# Mutating a nanobody against an archaeal TusA family sulfurtransferase

Target, a TusA family sulfurtransferase from Archaea: MSEVEIPKVGRITVDTVVDCSGMVCPRPQLEVKKAAIHLKPGEVAEVILTNPASVETVPKILQKTGCTLLGYIKEQGTFKLYFRKESITIR

Starting nanobody (VHH): QVQLQESGGGLVQAGGSLRLSCTTSGFDSSDYTISWFRQAPGEEREFVGAINWYNDRTYYADSVKGRFTISRDNAKNTFYLQMNSLKTEDTAVYYCAAGELVRFKSRYYKYWGQGTQVTVSS

In silico complex, binder last:
């Protein structure tokens, strides 16, 4: 599974999956931070979340780790967030 | 020290089935995602599938989806790749690899088995 079509964003290639389904705080934030640290610039991760609190906090963690949120898809209580590691650290 | 060993490869006719095993040691298998890759001669290692450490969710390459199934037995520290409806295109050396996340590219895995040959004849 390497390509995903995201509405209004287009077709992107996914390099890794951070599957946090069923996890509760703070586990998803920890896993996302770990994944972001190990991404190479330009790489994209798909984050799968089922906890509403995590949907609000995970993008904030991503911003602090030098990643850009590309978009997301909501499917029956599941959120798939897509973020890309930037080439330059964002302050 | 982390070790992985594949077994169960062999020669099988197209349409047949084969089950590969990946036995792990030196780490708690509940802390690692196990992925299967394969490599045909002259090609890069290609993602086959993975099982997520947290919830056992499985991921498959489109070329094997519906035909291959990954499972695990924690009591034996062993992961399985059940391969059904095999095609000649499935001929390759199959590797298991361990990492913290599901990654679709082989370069992200640092722990690898030695591989087991699967040959599918027509």
């Amino acid at each position: 599974m390497s390509e995903v079509e995201i509405p209004k964003v287009g077709r992107i290639t996914v390099d890794t999956v951070v599957d946090c389904s069923g996890m509760v705080c703070p586990r998803p934030q920890l896993e996302v931070k770990k994944a972001a640290i190990h991404l190479k610039p330009g790489e994209v991760a798909e984050v799968i979340l089922t906890n509403p609190a995590s949907v609000e906090t995970v993008p904030k963690i991503l911003q602090k780790t030098g990643c850009t949120l590309l978009g997301y898809i909501k499917e029956q209580g599941t959120f798939k967030l897509y973020f890309r590691k930037e080439s330059i650290t964002i302050r | 020290q982390v070790q992985l060993q594949e077994s169960g490869g062999g020669l099988v006719q197209a349409g047949g089935s084969l089950r590969l095993s990946c036995t792990t040691s030196g780490f708690d298998s509940s802390d690692y995602t196990i992925s299967w890759f394969r490599q045909a001669p002259g090609e890069e290692r290609e993602f086959v599938g993975a099982i997520n450490w947290y919830n056992d969710r499985t991921y498959y390459a489109d070329s094997v989806k519906g035909r291959f199934t990954i499972s695990r037995d924690n009591a034996k520290n062993t992961f399985y790749l059940q391969m059904n409806s095999l095609k000649t295109e499935d001929t390759a050396v199959y590797y298991c690899a361990a990492g913290e996340l599901v990654r679709f590219k082989s370069r992200y895995y640092k722990y690898w088995g030695q591989g087991t040959q699967v040959t599918v004849s027509s």

The site centred on target residues V14 to D19, mostly strand, and the following loop, S21 to M23. Around them lay the target's N-terminus, a helical face from R27 to H38, and strand residues E43 and I48. The binder's CDR2 gathered around target D19, while its CDR3 paired backbone to backbone with target D15 and V17.

Numbering is sequential along each chain and follows no antibody scheme. All structures and effects described here were computed, and none was measured. Each variant was compared with the parent sequence, meaning the best design up to that point.

## 1. R103N

Binder R103, in CDR3, rested against target T16. With asparagine there, predicted affinity was lower, and the parent sequence stayed. The variant could not be placed reliably on the target, so its contacts offered no explanation.

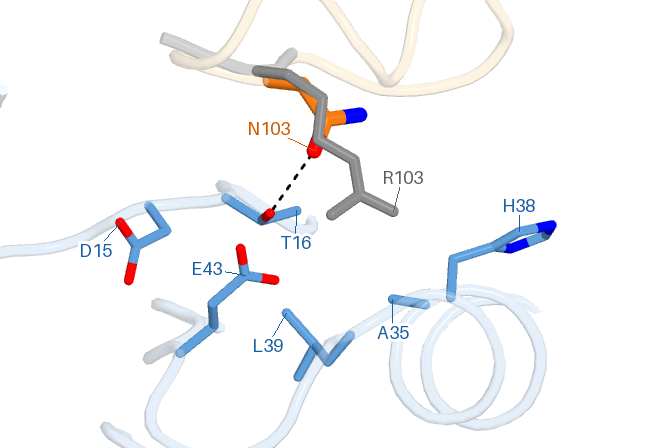
R103N, with the old side chain in gray, the new one in orange, and target residues including T16, H38 and E43 in blue. Each close-up shows one of several predicted models, with close polar atoms joined by dashes; a bond that most other predictions lack is treated as absent in the text.

## 2. F104T

Binder F104, in CDR3, lay against target M1, S2, V14, D15 and V17, and shared a backbone hydrogen bond with D15. The predicted effect of threonine was negative, and it was dropped. No dependable pose emerged, but a small side chain probably could not cover this broad patch.

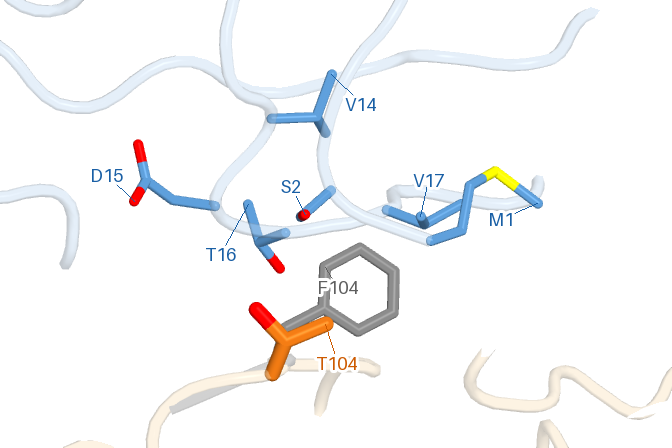
F104T overlaid on the parent's pose, near target M1, S2, V14 and V17.

## 3. R57G

In CDR2, binder R57 packed against target D19, formed a salt bridge with it, and hydrogen-bonded to target S21. Glycine was expected to hurt and was not kept. The binding geometry was uncertain, though removing the side chain presumably sacrificed those contacts and loosened the loop.

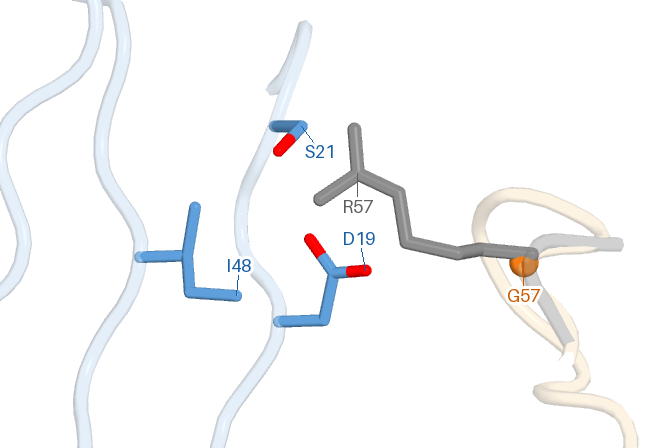
R57G overlaid on the parent's pose, beside target D19, S21 and I48.

## 4. R57N

The same arginine, with its links to target D19 and S21, was changed to asparagine. This gave a predicted gain, and R57N entered the parent sequence.

N57 hydrogen-bonded to target D19. Binder N52 now packed against D19 too, binder N55 bonded to the target's S21 backbone, and binder L101 reached target T16. Some contacts disappeared, including the salt bridge from binder R107 to target E43. A compact amide may have let CDR2 settle around the aspartate while still giving it a polar partner.

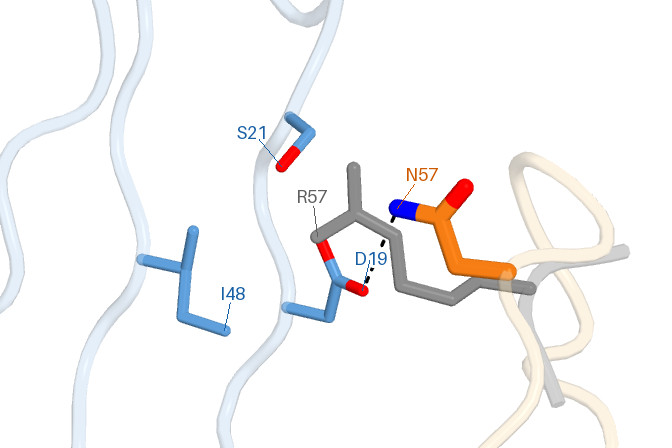
R57N with target D19, S21 and I48.

## 5. Y59K

Binder Y59, in CDR2, touched target V17 and I48 and hydrogen-bonded to D19. Lysine made the modelled interaction much weaker, so tyrosine stayed. There was no trustworthy pose to inspect. A flexible, charged chain was probably a poor substitute for a rigid ring that both packed and positioned a hydroxyl.

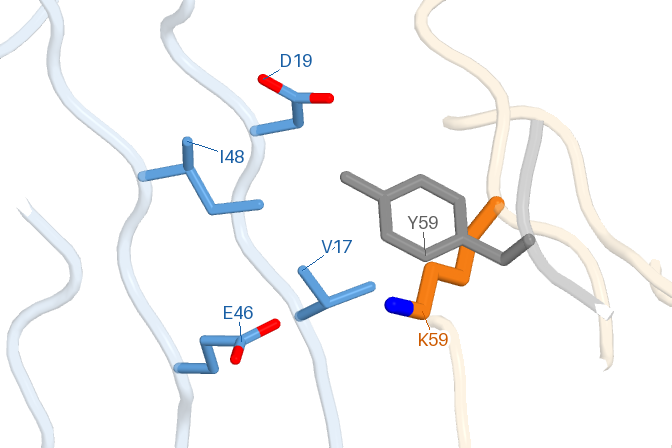
Y59K with target V17, D19, E46 and I48.

## 6. F104Y

This mutation added a hydroxyl to binder F104, the ring lying on the target's N-terminus, V14, D15 and V17. Predicted affinity was much higher, and the parent sequence became R57N/F104Y.

Y104 kept the backbone bond to target D15 and the packing, except against M1, while binder Y108 gained contact with target K40. The hydroxyl made no evident hydrogen bond, so the contacts did not explain the size of the effect. Tyrosine may simply have suited a partly polar patch.

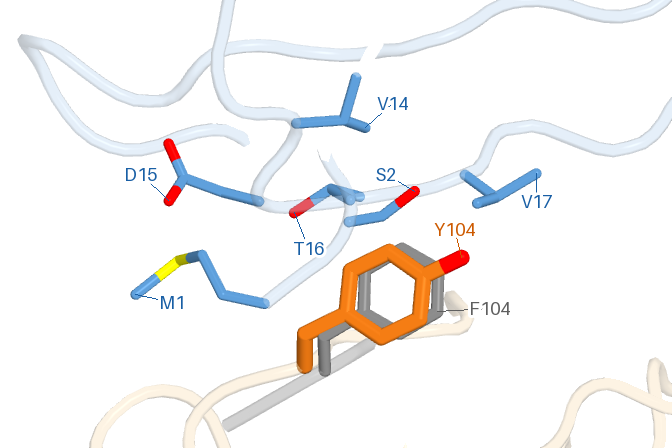
F104Y among target M1, S2, V14, D15 and V17.

## 7. Y59R

Arginine replaced binder Y59, which in this parent touched target V17 and bonded to D19. The result was a large predicted loss, and the mutation was discarded.

R59 still touched V17 and formed a salt bridge with target E46, but its bond to D19 was gone, as were binder N52's contacts with D19. The new charge pair apparently could not repay the disruption around the aspartate.

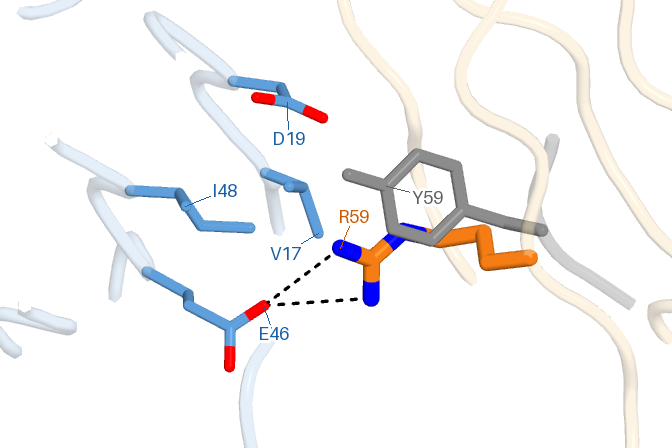
Y59R with target V17, D19 and E46.

## 8. N55Y

Binder N55, in CDR2, hydrogen-bonded to target D19 and the backbone of S21. Tyrosine was expected to hurt badly and was not adopted. Its pose was unresolved, but a bulky ring seemed unlikely to fit where a short amide had linked these neighbours.

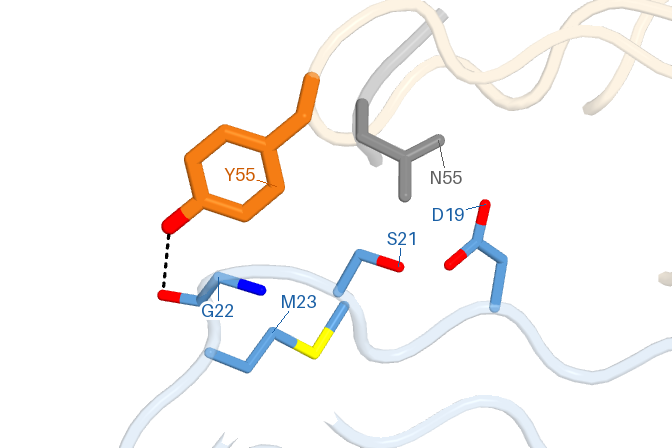
N55Y beside target D19, S21, G22 and M23.

## 9. E100D

Binder E100, in CDR3, only grazed target H38. Shortening it to aspartate left predicted affinity about the same, and the parent sequence was retained. D100 made equally marginal contact, suggesting that side-chain length mattered little at this edge.

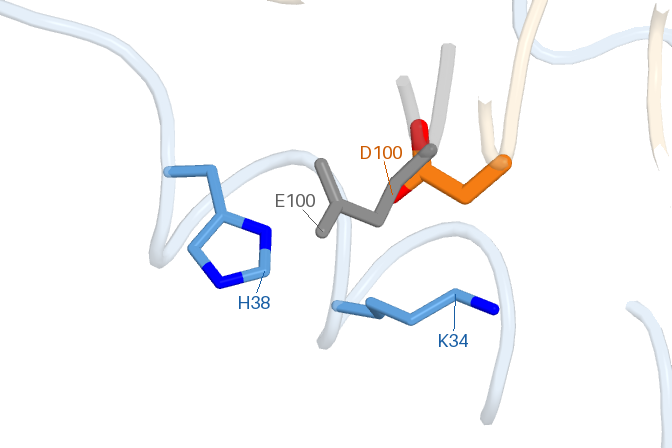
E100D near target K34 and H38.

## 10. R103A

In this parent, binder R103 packed against and hydrogen-bonded to target T16, bonded to the H38 backbone, and formed a salt bridge with E43. The predicted effect of alanine was roughly neutral, and arginine stayed.

A103 kept only the T16 packing. Other contacts appeared, including a salt bridge from binder K105 to target D15, and may have compensated. A well-connected side chain was therefore not necessarily an essential one.

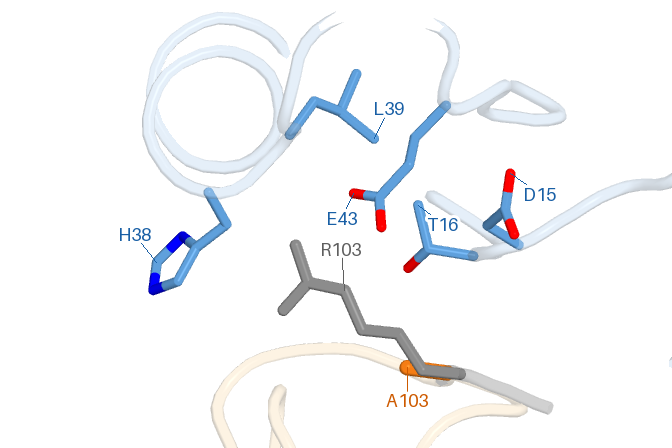
R103A with target D15, T16, H38 and E43.

## 11. Y59V

Valine took the place of binder Y59, the partner of target V17 and D19. Predicted affinity was far lower, leaving the parent sequence unchanged. No reliable complex was obtained. Although hydrophobic, valine lacked tyrosine's reach and hydroxyl, both of which probably mattered.

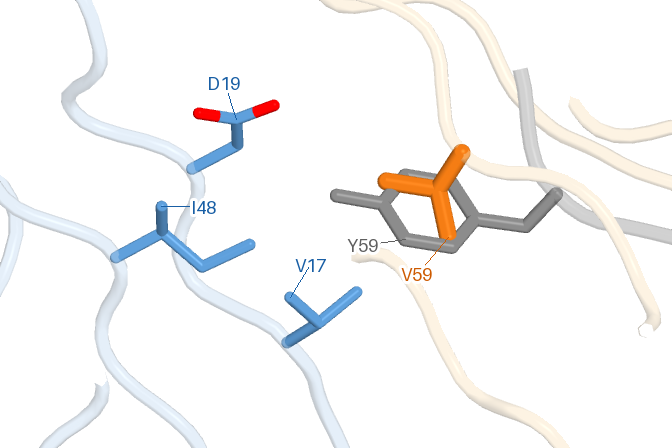
Y59V with target V17, D19 and I48.

## 12. N55T

Binder N55, which linked target D19 and S21, became threonine. The modelled interaction got much weaker, and asparagine was kept. This variant also lacked a convincing pose. Since a small polar residue fared poorly as well as a large one, the amide's particular geometry was probably important.

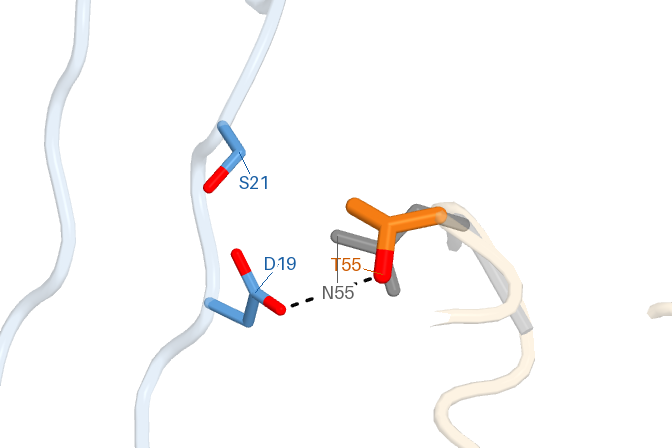
N55T beside target D19 and S21.

## 13. N57L

Binder N57 hydrogen-bonded to target D19, and was exchanged for the similarly sized leucine. The predicted effect was strongly negative, so N57 remained.

L57 touched D19 without bonding to it. Binder N52 lost its D19 contacts, and binder Y54 shifted from target M23 to E31. Placing hydrocarbon against a carboxylate was probably costly: like glycine, leucine offered it no side-chain hydrogen bond donor.

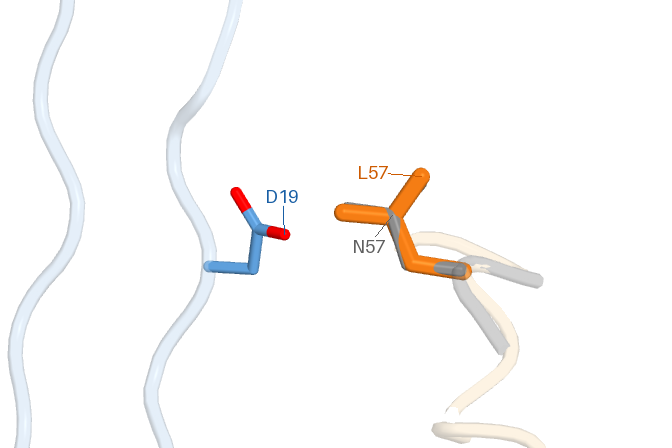
N57L at target D19, with the parent binder overlaid on the variant's pose.

## 14. R103H

Histidine replaced binder R103, which contacted target T16, H38 and E43. A large predicted loss followed, and the variant was set aside.

H103 held on to T16 but not H38 or E43. Alanine had given up those contacts without penalty, so their loss was not a sufficient explanation. The ring may have fitted awkwardly, since binder L101 also lost its packing against target T16.

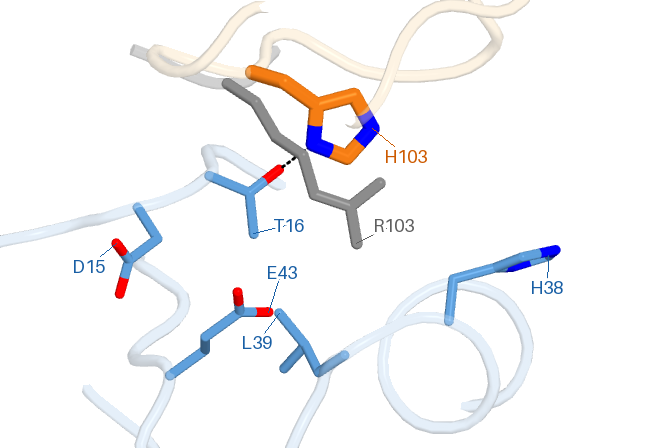
R103H with target T16, H38 and E43.

## 15. V102T

Binder V102, in CDR3, packed against target V17 and paired with its backbone. Threonine, which swaps a methyl for a hydroxyl, gave much lower predicted affinity and was rejected.

T102 kept these contacts and added a backbone hydrogen bond to target T16, while binder R103 lost its salt bridge to target E43. The likeliest cost was taking a hydroxyl out of water and setting it against nonpolar V17.

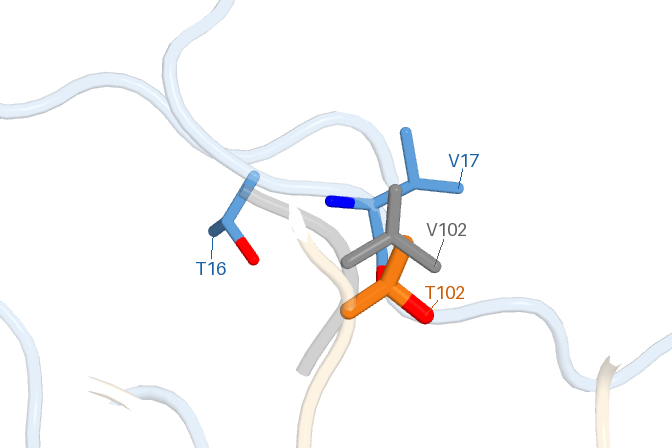
V102T against target T16 and V17.

## 16. L101F

Binder L101, in CDR3, sat between the target's strand and helix, touching T16, V18 and A35. With phenylalanine the modelled interaction got stronger, and the parent sequence became R57N/L101F/F104Y.

F101 kept those partners and also reached target K34. In CDR2, binder W53 gained target R27, and binder Y54 gained target G22. The larger ring probably filled the space between strand and helix more fully.

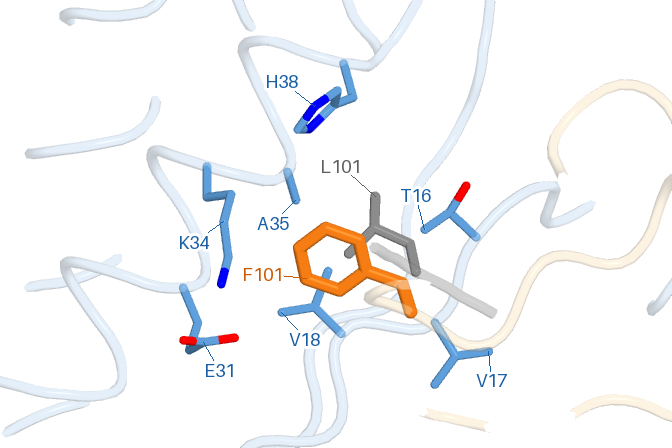
L101F among target T16, V18, K34 and A35.

## 17. F101I

Binder F101, spanning target T16, V18, K34 and A35, was changed to isoleucine. This was expected to hurt considerably, so phenylalanine stayed. I101 touched only T16 and A35, and binder Y108 lost its packing against target D15. Shape seemed to matter, as both leucine and phenylalanine had reached V18.

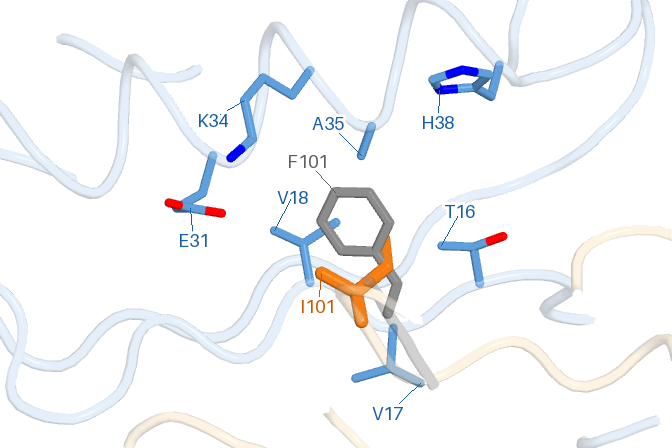
F101I among target T16, V18, K34 and A35.

## 18. R103G

In the current parent, binder R103 contacted only target T16. Glycine brought no appreciable predicted change and was not carried forward.

G103 merely brushed target D15 and T16. Binder K105 formed salt bridges with target D15 and E43, while binder F101 traded target V18 and K34 for H38. These shifts may have cancelled out.

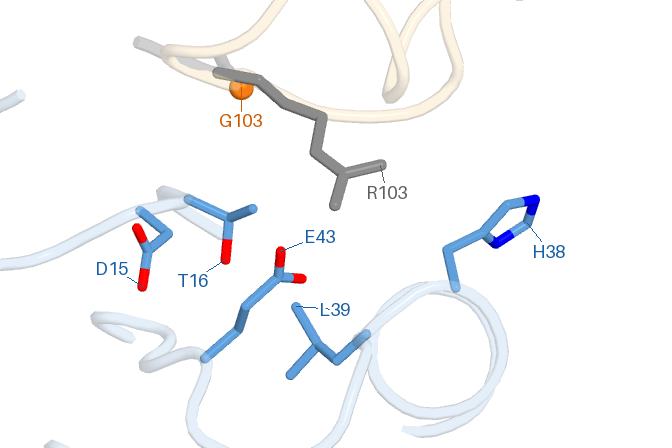
R103G near target D15, T16, H38 and E43.

## 19. R103P

Proline replaced binder R103 beside target T16. Predicted affinity was much lower, and the parent sequence stood.

P103 skimmed target D15 and T16 much as glycine had, while binder F101 lost target T16 and binder Y108 lost its packing on D15. Proline's constrained backbone may have strained the segment between binder V102 and Y104, both paired with the target's backbone.

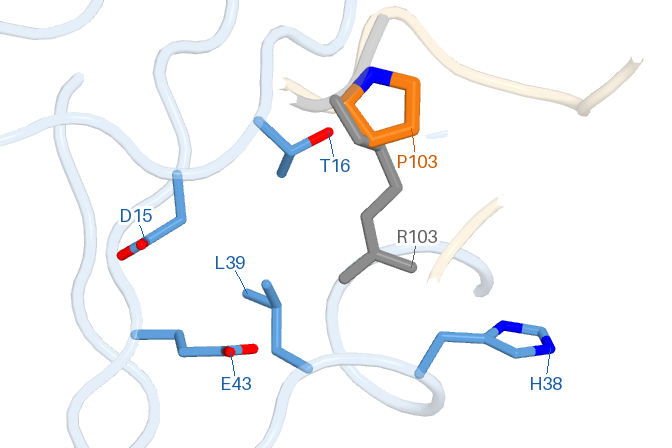
R103P near target D15, T16 and E43.

## The final design

The best design was R57N/L101F/F104Y, with a confidently modelled interface and much higher predicted affinity than the starting nanobody.

Final sequence: QVQLQESGGGLVQAGGSLRLSCTTSGFDSSDYTISWFRQAPGEEREFVGAINWYNDNTYYADSVKGRFTISRDNAKNTFYLQMNSLKTEDTAVYYCAAGEFVRYKSRYYKYWGQGTQVTVSS

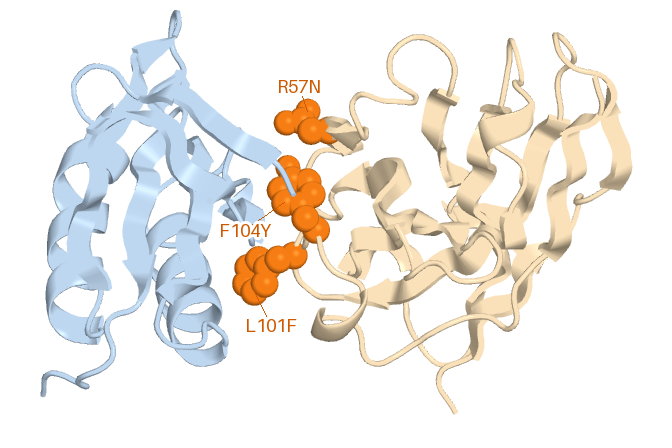
The final complex, with the target in pale blue, the binder in pale orange, and the side chains of R57N/L101F/F104Y as orange spheres.

## What this target wants from a binder

In CDR2, the predictions favored neutral hydrogen bond donors around target D19: asparagine at binder positions 55 and 57, and tyrosine at 59, which also packed on target V17. A positive charge was not needed opposite this aspartate.

In CDR3, they favored backbone pairing with target D15 and V17, supported by close packing. That meant phenylalanine at binder position 101 between strand and helix, nonpolar valine at 102, and an aromatic ring at 104, where tyrosine was the best tried. Binder position 100 tolerated aspartate, and 103 tolerated alanine or glycine.

The predictions argued against replacing binder N55 or Y59, removing the donor at 57, or putting the β-branched isoleucine at 101 or threonine at 102 or 104. At 103, they disfavored asparagine, histidine and proline, even though the arginine side chain itself appeared dispensable.